Fitting an antibody to a Thermoactinomycetaceae signal transducing protein

A surface that mixes aromatic rings, exposed backbone and charges of both signs is a demanding one to bind. The rings need cover, the backbone needs hydrogen bond partners, and a charge that suits one patch may be repelled by the next. This site on a signal transducing protein from Thermoactinomycetaceae has all three features, and the binder facing it is an antibody Fv.

The target sequence is: MLFREKMIVIHQSFGTPRVLYSLRNRLERHNIHSELRIHRGKKQWTTCQLLVPKKEYPKALELLNRYKKELEQA

The starting antibody is: VH: QVQLQQSGPRLVRPSQTLSLTCAISGDSITNILFSWNWIRQSPSRGLEWLGYTDYDGRWKNDYAVSVKSRITVNPDTSRNQFTLQLNSVTPEDTALYYCARLLLNYPFEYWGQGTLVTVSS VL: QSALTQPASVSGSPGQSITISCTGTSSDSRMAEAASWYQQHPDKAPKVLLYYVNERRSGVSSRFSGSKSGNTASLTISGLQAEDQADYHCSSALNDNTWVFGGGTKLTVL

Here is the predicted structure of the unmutated complex.
């Protein structure tokens, strides 16, 4: 039987997903699987969610916080 | 460290075109994580977002409805800068103009020093 | 006429806590997702304090905190200090690419 990992939202934003693509690439370099869910609404309103396996959440959160600091200092 | 340096005239006559420049250092105007924005501030309207340009393989723009018919924001990749052009100005366009970098969907994290523009005869 | 409504002024004494509200007056504003707060001292550009409602920019004191309820975002400043005297602006997105600011709140300390 195939076992599906529980995925949880680690980051949610609106608008273009370009920041989340960048974060996803960083997670992949650290062997963390991630999914990007994009919901497009009316009046050019887009909601983006980045999800990771629950078991990877502590490491993924650490990487997200480090990435945010890099963006603020870039 | 990112810095935004503004330049342009402080006095513009009514009906003329207001033109301001924002030069970027410490980052590239083609950085796909950011957009490049103009915001103005006046006592009567407070802070007012005017428009932006960004790059994600092609240049995109959008503008505030209040100025959309008169405004253009243009990138210049060779000089790593962007400009505001506001046509047909009136005294109501008198304001302190800022450029700002926006991390997409986020805060306006870096601002230029501001340029006070007076529209008067 | 701003799509975001702030009180024009608030005041407090050193050591007190104060709260500044920002309420969307249009269904197009997204305070729950996109609220940001800026501090502006005289003759200076605004400086971001909070974004995504309650996330602090690196280097901002933990005395600044944010919250939301419905279409209202709030900035709370605890342990009020003289240097907190400034204008405070909220903002939110109208859509993916466009933005709106509140009218601003002047904070007077003592």

All structures and outcomes here are computed predictions, and none has been tested experimentally. Numbering runs sequentially along each chain rather than following an antibody scheme. Antibody residues are marked heavy or light, and the rest belong to the target. Each mutant is built on the best design so far, called the baseline.

The first mutant changes heavy Asn105 to Phe, light Arg30 to Ala and light Tyr51 to Lys. The original residues, respectively, hydrogen bond to the Phe14 backbone, rest against Trp45 and hydrogen bond to Glu72. The thing to know about this trio is that it is predicted to weaken binding greatly. The antibody cannot be placed reliably, perhaps because three contacts are disturbed at once.

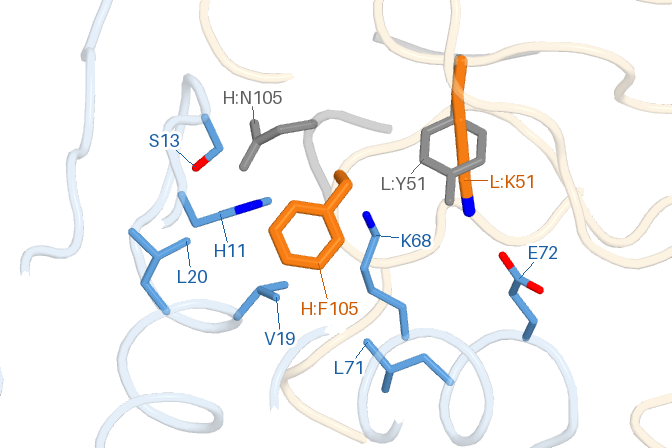
Heavy Asn105 to Phe and light Tyr51 to Lys are overlaid on the baseline pose near Ser13, Val19 and Glu72, with old side chains gray, new ones orange and target residues blue. Throughout, dashed lines are the polar contacts of just the one model drawn; the text counts only contacts that most of the models share.

Heavy Ile32 to Lys alters a CDR-H1 residue that only grazes Arg18. This mutant should bind more tightly, and it becomes the baseline. The lysine makes a backbone hydrogen bond with Arg18, so the benefit may come from loop positioning. Elsewhere, Glu72 trades hydrogen bonds with light Tyr51 and light Ser58 for a salt bridge with light Arg57.

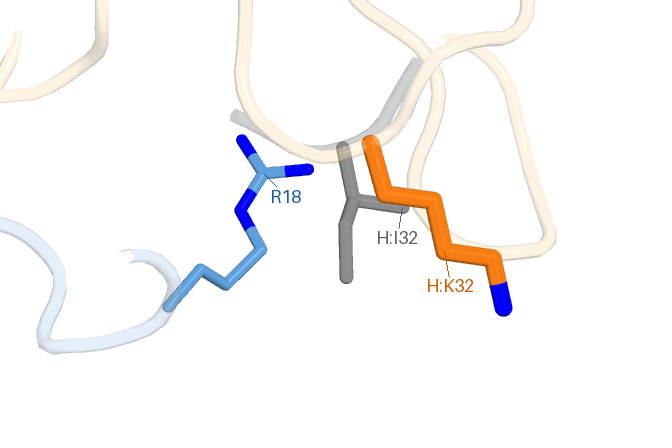
Heavy Ile32 to Lys is shown beside Arg18.

Next come light Met31 to Tyr and light Ala93 to Arg. The methionine brushes Trp45, while the alanine sits against it. Together, the substitutions strengthen predicted binding, and both are kept. The tyrosine now leans on Trp45, and the arginine reaches both Phe14 and Trp45. Fuller cover of these rings is the likely benefit, though the two contributions cannot be separated.

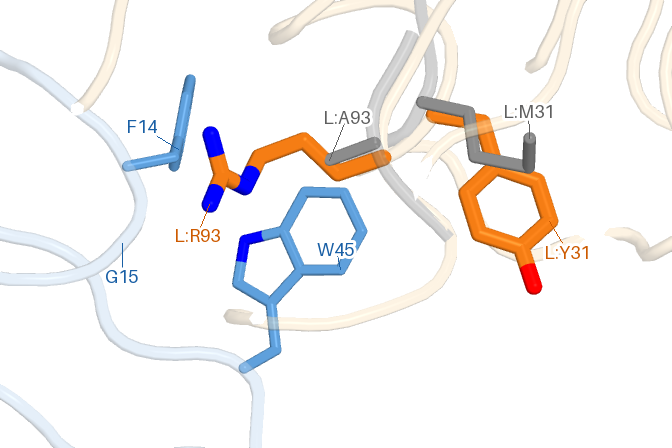
Light Met31 to Tyr and light Ala93 to Arg appear with Phe14, Gly15 and Trp45.

Light Arg30 to Asn replaces a CDR-L1 residue that lies against Trp45 and, in this baseline, hydrogen bonds to the Lys42 backbone. Compared with the baseline, the mutant shows a large loss of predicted affinity. No dependable binding arrangement emerges. Asparagine is probably too short to do the arginine's work.

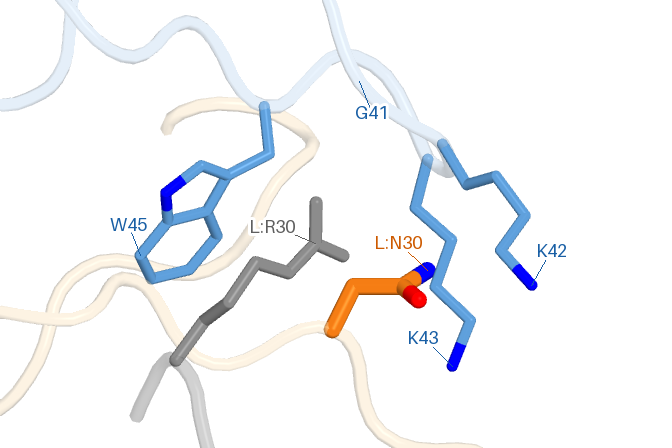
Light Arg30 to Asn is overlaid on the baseline pose near Lys42 and Trp45.

Heavy Asn105 to Glu is paired with light Val53 to Ala. The asparagine, in CDR-H3, touches Ser13 and bonds to the backbone of Phe14 and Thr16, while the valine has no lasting target contact. In the modelling, this mutant performs worse than the baseline. The glutamate bonds instead to Ser13 and the Leu20 backbone, and heavy Leu104 loses Thr16. In this setting, the new contacts apparently do not repay the old.

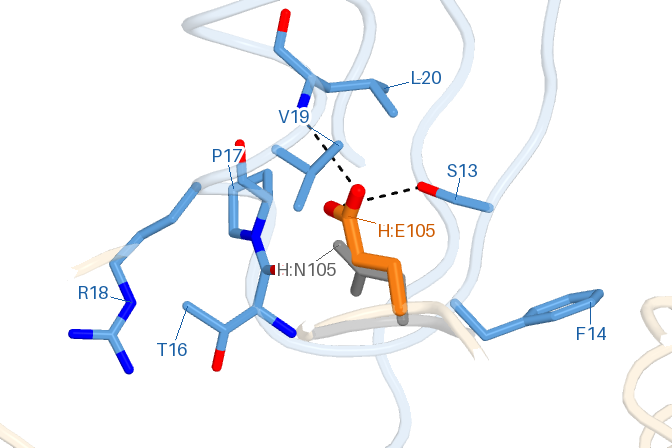
Heavy Asn105 to Glu is shown among Ser13, Phe14, Thr16 and Leu20.

Another mutant combines heavy Tyr106 to Ser with light Asp96 to Ile. The tyrosine bonds to His11 and touches Val19. The aspartate, in CDR-L3, nestles against Gly15 and Trp45 and hydrogen bonds with Gln44 and Thr46. With these substitutions, the target is expected to find the antibody a far looser partner. Its placement becomes uncertain, plausibly because isoleucine's side chain cannot hydrogen bond, although losing the tyrosine may contribute.

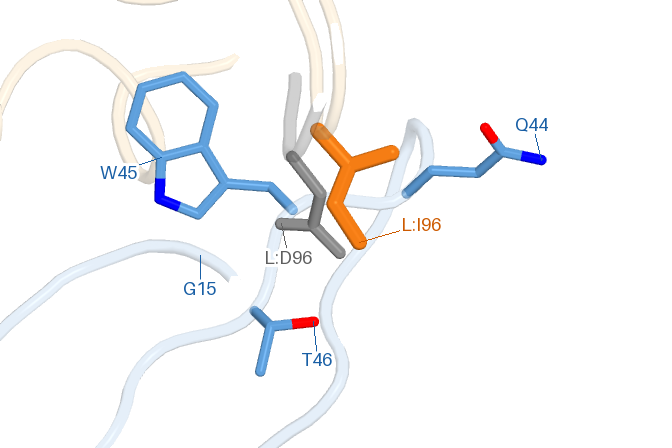
Light Asp96 to Ile is overlaid on the baseline pose near Gln44, Trp45 and Thr46.

Light Arg30 to Glu and light Asn95 to Gln change the arginine at Lys42 and Trp45 and an asparagine resting on Gln44. The point here is a sharply weaker predicted interaction. There is no trustworthy pose to inspect, but the earlier asparagine at light position 30 suggests that losing the arginine is explanation enough.

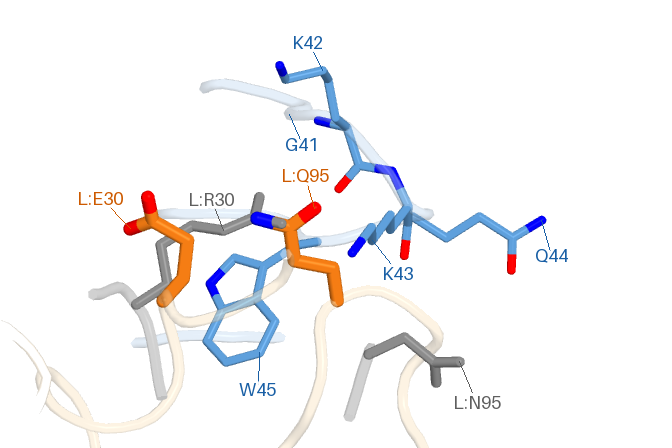
Light Arg30 to Glu and light Asn95 to Gln are overlaid on the baseline pose near Lys42, Gln44 and Trp45.

Heavy Glu109 to Met comes with light Tyr52 to Arg and light Val53 to Ala. The glutamate sits near the similarly charged Glu72, the tyrosine contacts Ser13 and Phe14, and the valine has no steady target partner. This mutant should bind more tightly than the baseline, and all three substitutions carry forward. Methionine settles against Glu72, presumably easing repulsion. Arginine meets His11 and bonds to the Gln12 backbone, despite the positive Lys68 nearby. Light Glu33 also gains a bond to Gln12, and light Tyr51 regains Glu72. No single substitution can claim the gain.

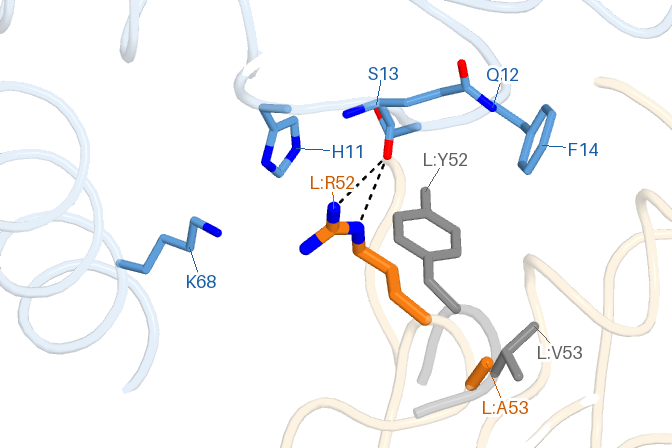
Light Tyr52 to Arg and light Val53 to Ala appear with His11, Gln12, Phe14 and Lys68.

Heavy Asn105 to Glu returns, now with heavy Tyr106 to Gly. The asparagine bonds to the Phe14 and Thr16 backbone, and the tyrosine contacts His11 and Val19. This CDR-H3 pair strengthens computed binding and joins the baseline. Glutamate now hydrogen bonds to His11 and Ser13 and touches Val19, while glycine makes no lasting contact. Removing the ring may let the glutamate reach His11, which it did not do before, though the baseline has also changed since then.

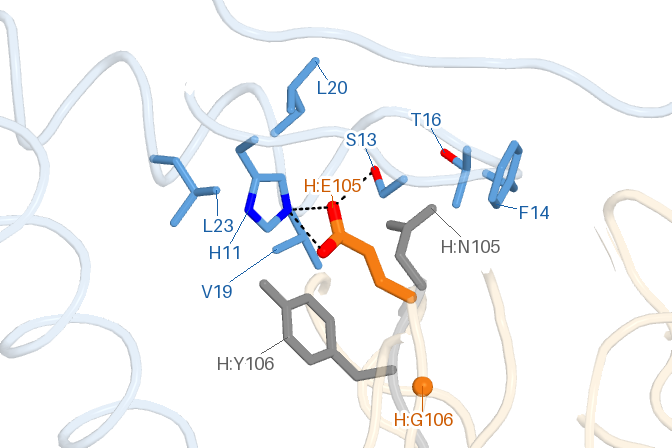
Heavy Asn105 to Glu and heavy Tyr106 to Gly appear with His11, Ser13 and Val19.

The next mutant takes heavy Asp54 to Tyr, heavy Tyr110 to Gln and light Leu94 to Tyr. In that order, the old residues form a salt bridge with Arg18, bond to the Glu72 backbone and skim Trp45. It is predicted to perform about on par with the baseline, which stays. The salt bridge goes, but glutamine preserves the Glu72 bond and light Tyr94 adds a backbone bond with Trp45, so gains and losses may cancel.

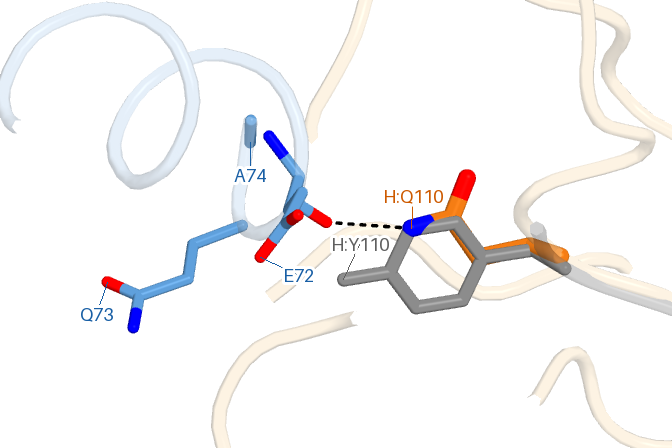
Heavy Tyr110 to Gln is shown with Glu72, Gln73 and Ala74.

Heavy Leu102 to Lys, heavy Met109 to Tyr and light Arg52 to Tyr are tried together. The leucine has no stable target contact, the methionine touches Glu72, and the arginine bonds to His11 and Gln12. With these built in, the target should find the antibody a looser partner. Heavy Tyr109 still touches Glu72 and the lysine finds no partner. Light Tyr52 returns to Ser13 and Phe14, and heavy Glu105 lets go of His11. The lost bonds around His11 are a likely cost.

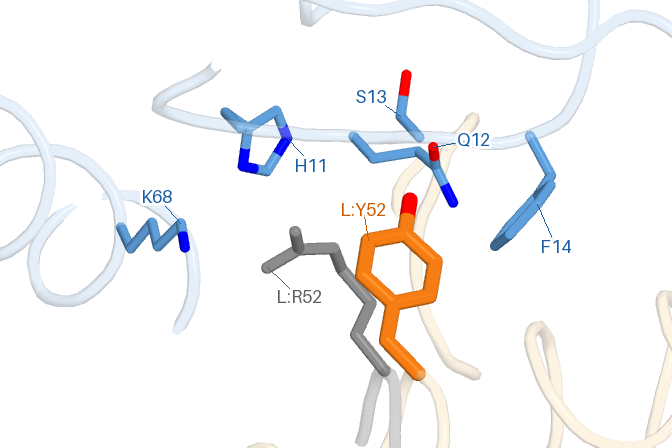
Light Arg52 to Tyr is shown with His11, Gln12, Ser13 and Phe14.

Heavy Phe34 to Lys and heavy Leu103 to Val replace a ring that grazes Leu71 and a leucine that presses on Val19. What matters is that the pair greatly weakens the modelled interaction. Both new residues make only glancing contact, heavy Leu104 leaves Thr16 and Arg18 for Leu71, and light Arg52 loses Gln12. This suggests that CDR-H3 sits differently.

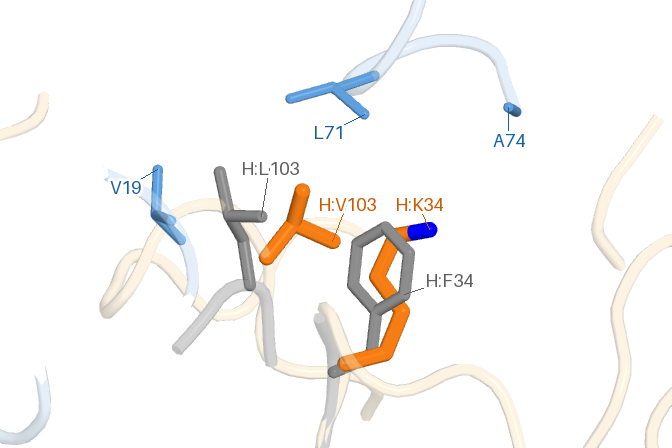
Heavy Phe34 to Lys and heavy Leu103 to Val appear with Val19, Leu71 and Ala74.

Light Arg57 to Glu reverses a CDR-L2 charge that now only just reaches Glu72. The mutant should bind less tightly than the baseline. Two carboxylates end up close together, and light Ser58 loses the bonds it had by now formed with Glu72. Repulsion is the likely cause.

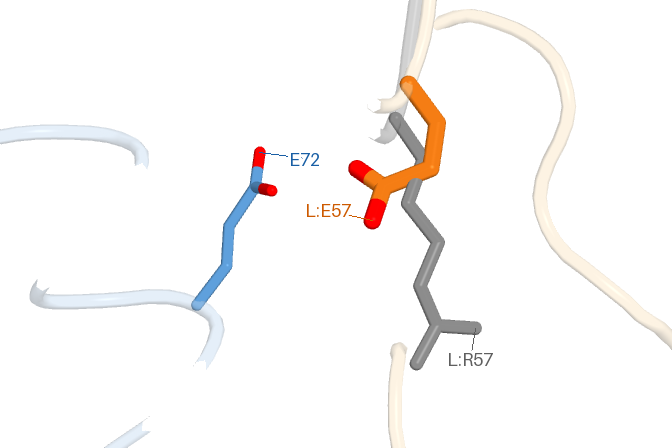
Light Arg57 to Glu is shown beside Glu72.

Heavy Asp56 to Glu, heavy Leu104 to Trp and light Leu94 to Ile alter, respectively, a salt bridge to Arg18, packing against Thr16 and Arg18, and a faint touch on Trp45. The combination weakens predicted binding. Yet the salt bridge and faint touch survive, and tryptophan bonds to Thr16 while touching Arg18, so the contacts do not explain the loss.

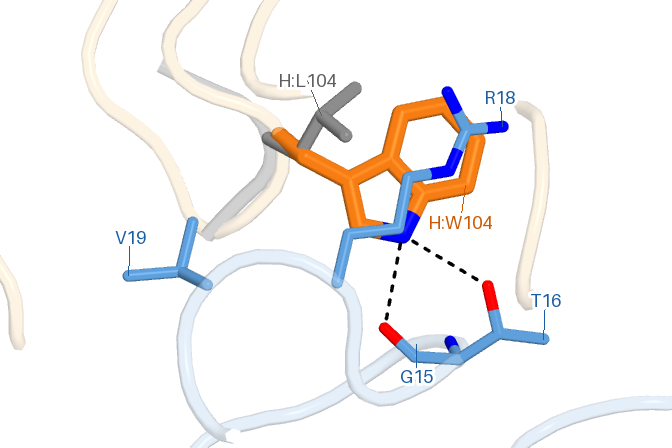
Heavy Leu104 to Trp is shown with Thr16, Arg18 and Val19.

Heavy Tyr110 to Leu accompanies light Arg93 to Leu. The tyrosine bonds to the Glu72 backbone, while the arginine bonds to the Phe14 backbone and covers Phe14 and Trp45. Relative to the baseline, the mutant shows a loss of computed affinity. Heavy Leu110 has no steady contact, and light Leu93 keeps only the packing against Phe14. Leucine probably lacks the reach and polar tip these contacts need.

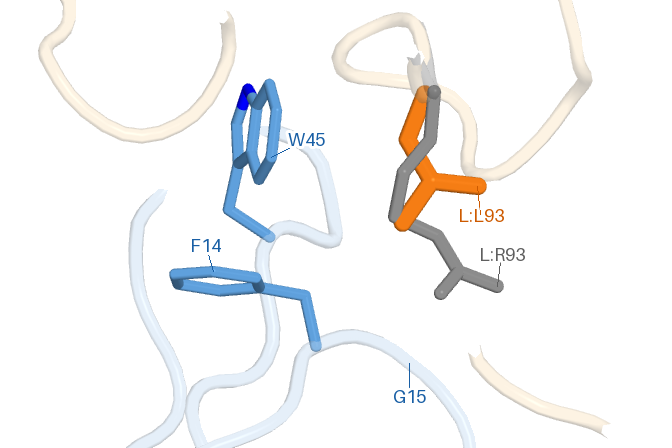
Light Arg93 to Leu is shown with Phe14, Gly15 and Trp45.

Heavy Leu103 to Val is also tried with light Glu33 to Leu. The original leucine rests on Val19, and the glutamate bonds to Gln12 and touches Phe14. This mutant is predicted to perform far worse than the baseline. Valine scarcely reaches Val19, light Leu33 retains only Phe14, and light Arg52 loses its bonds to His11 and Gln12. The valine features in two large losses, which makes it suspect, but it is never tested alone.

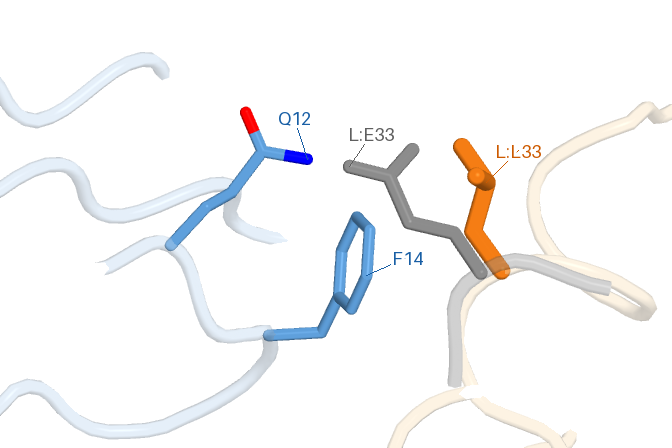
Light Glu33 to Leu is shown with Gln12 and Phe14.

The best design carries heavy Lys32, Glu105, Gly106 and Met109, along with light Tyr31, Arg52, Ala53 and Arg93. It is predicted to bind far better than the starting antibody, with a confidently modelled interface.

Its sequence is: VH: QVQLQQSGPRLVRPSQTLSLTCAISGDSITNKLFSWNWIRQSPSRGLEWLGYTDYDGRWKNDYAVSVKSRITVNPDTSRNQFTLQLNSVTPEDTALYYCARLLLEGPFMYWGQGTLVTVSS VL: QSALTQPASVSGSPGQSITISCTGTSSDSRYAEAASWYQQHPDKAPKVLLYRANERRSGVSSRFSGSKSGNTASLTISGLQAEDQADYHCSSRLNDNTWVFGGGTKLTVL

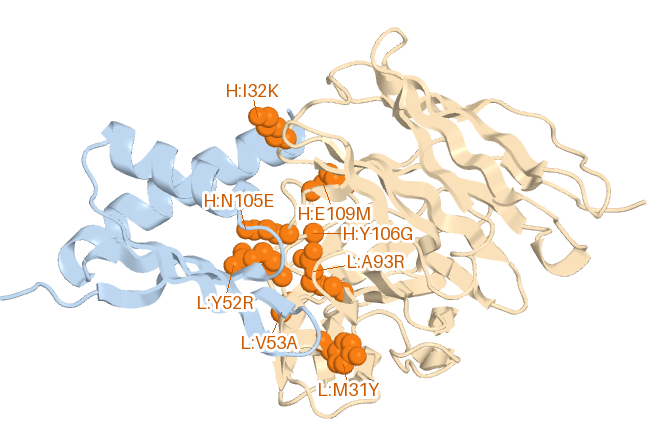
The final complex shows the target in pale blue and the antibody in pale orange, with changed side chains as orange spheres.

The predictions favor long or aromatic side chains over the target's Phe14 and Trp45. Light Arg30 has the clearest support, with light Tyr31 and light Arg93 helping as a pair. Along the strands they favor hydrogen bond partners: light Asp96 at Gln44 and Thr46, and light Glu33, light Arg52 and heavy Glu105 across His11 to Ser13, the last with a glycine next to it. At Arg18 and Val19, the preferred design keeps heavy Asp54 and Asp56 for charge pairing and heavy Leu103 and Leu104 for packing, and adds a backbone bond from heavy Lys32. Around Glu72, it places neutral partners such as heavy Met109, heavy Tyr110 and light Tyr51.

The same predictions argue against shortening light Arg30 or putting negative charge beside Glu72. More tentatively, since the evidence comes from combined substitutions, they discourage trimming heavy Leu103 or replacing hydrogen bonding side chains with purely hydrophobic ones.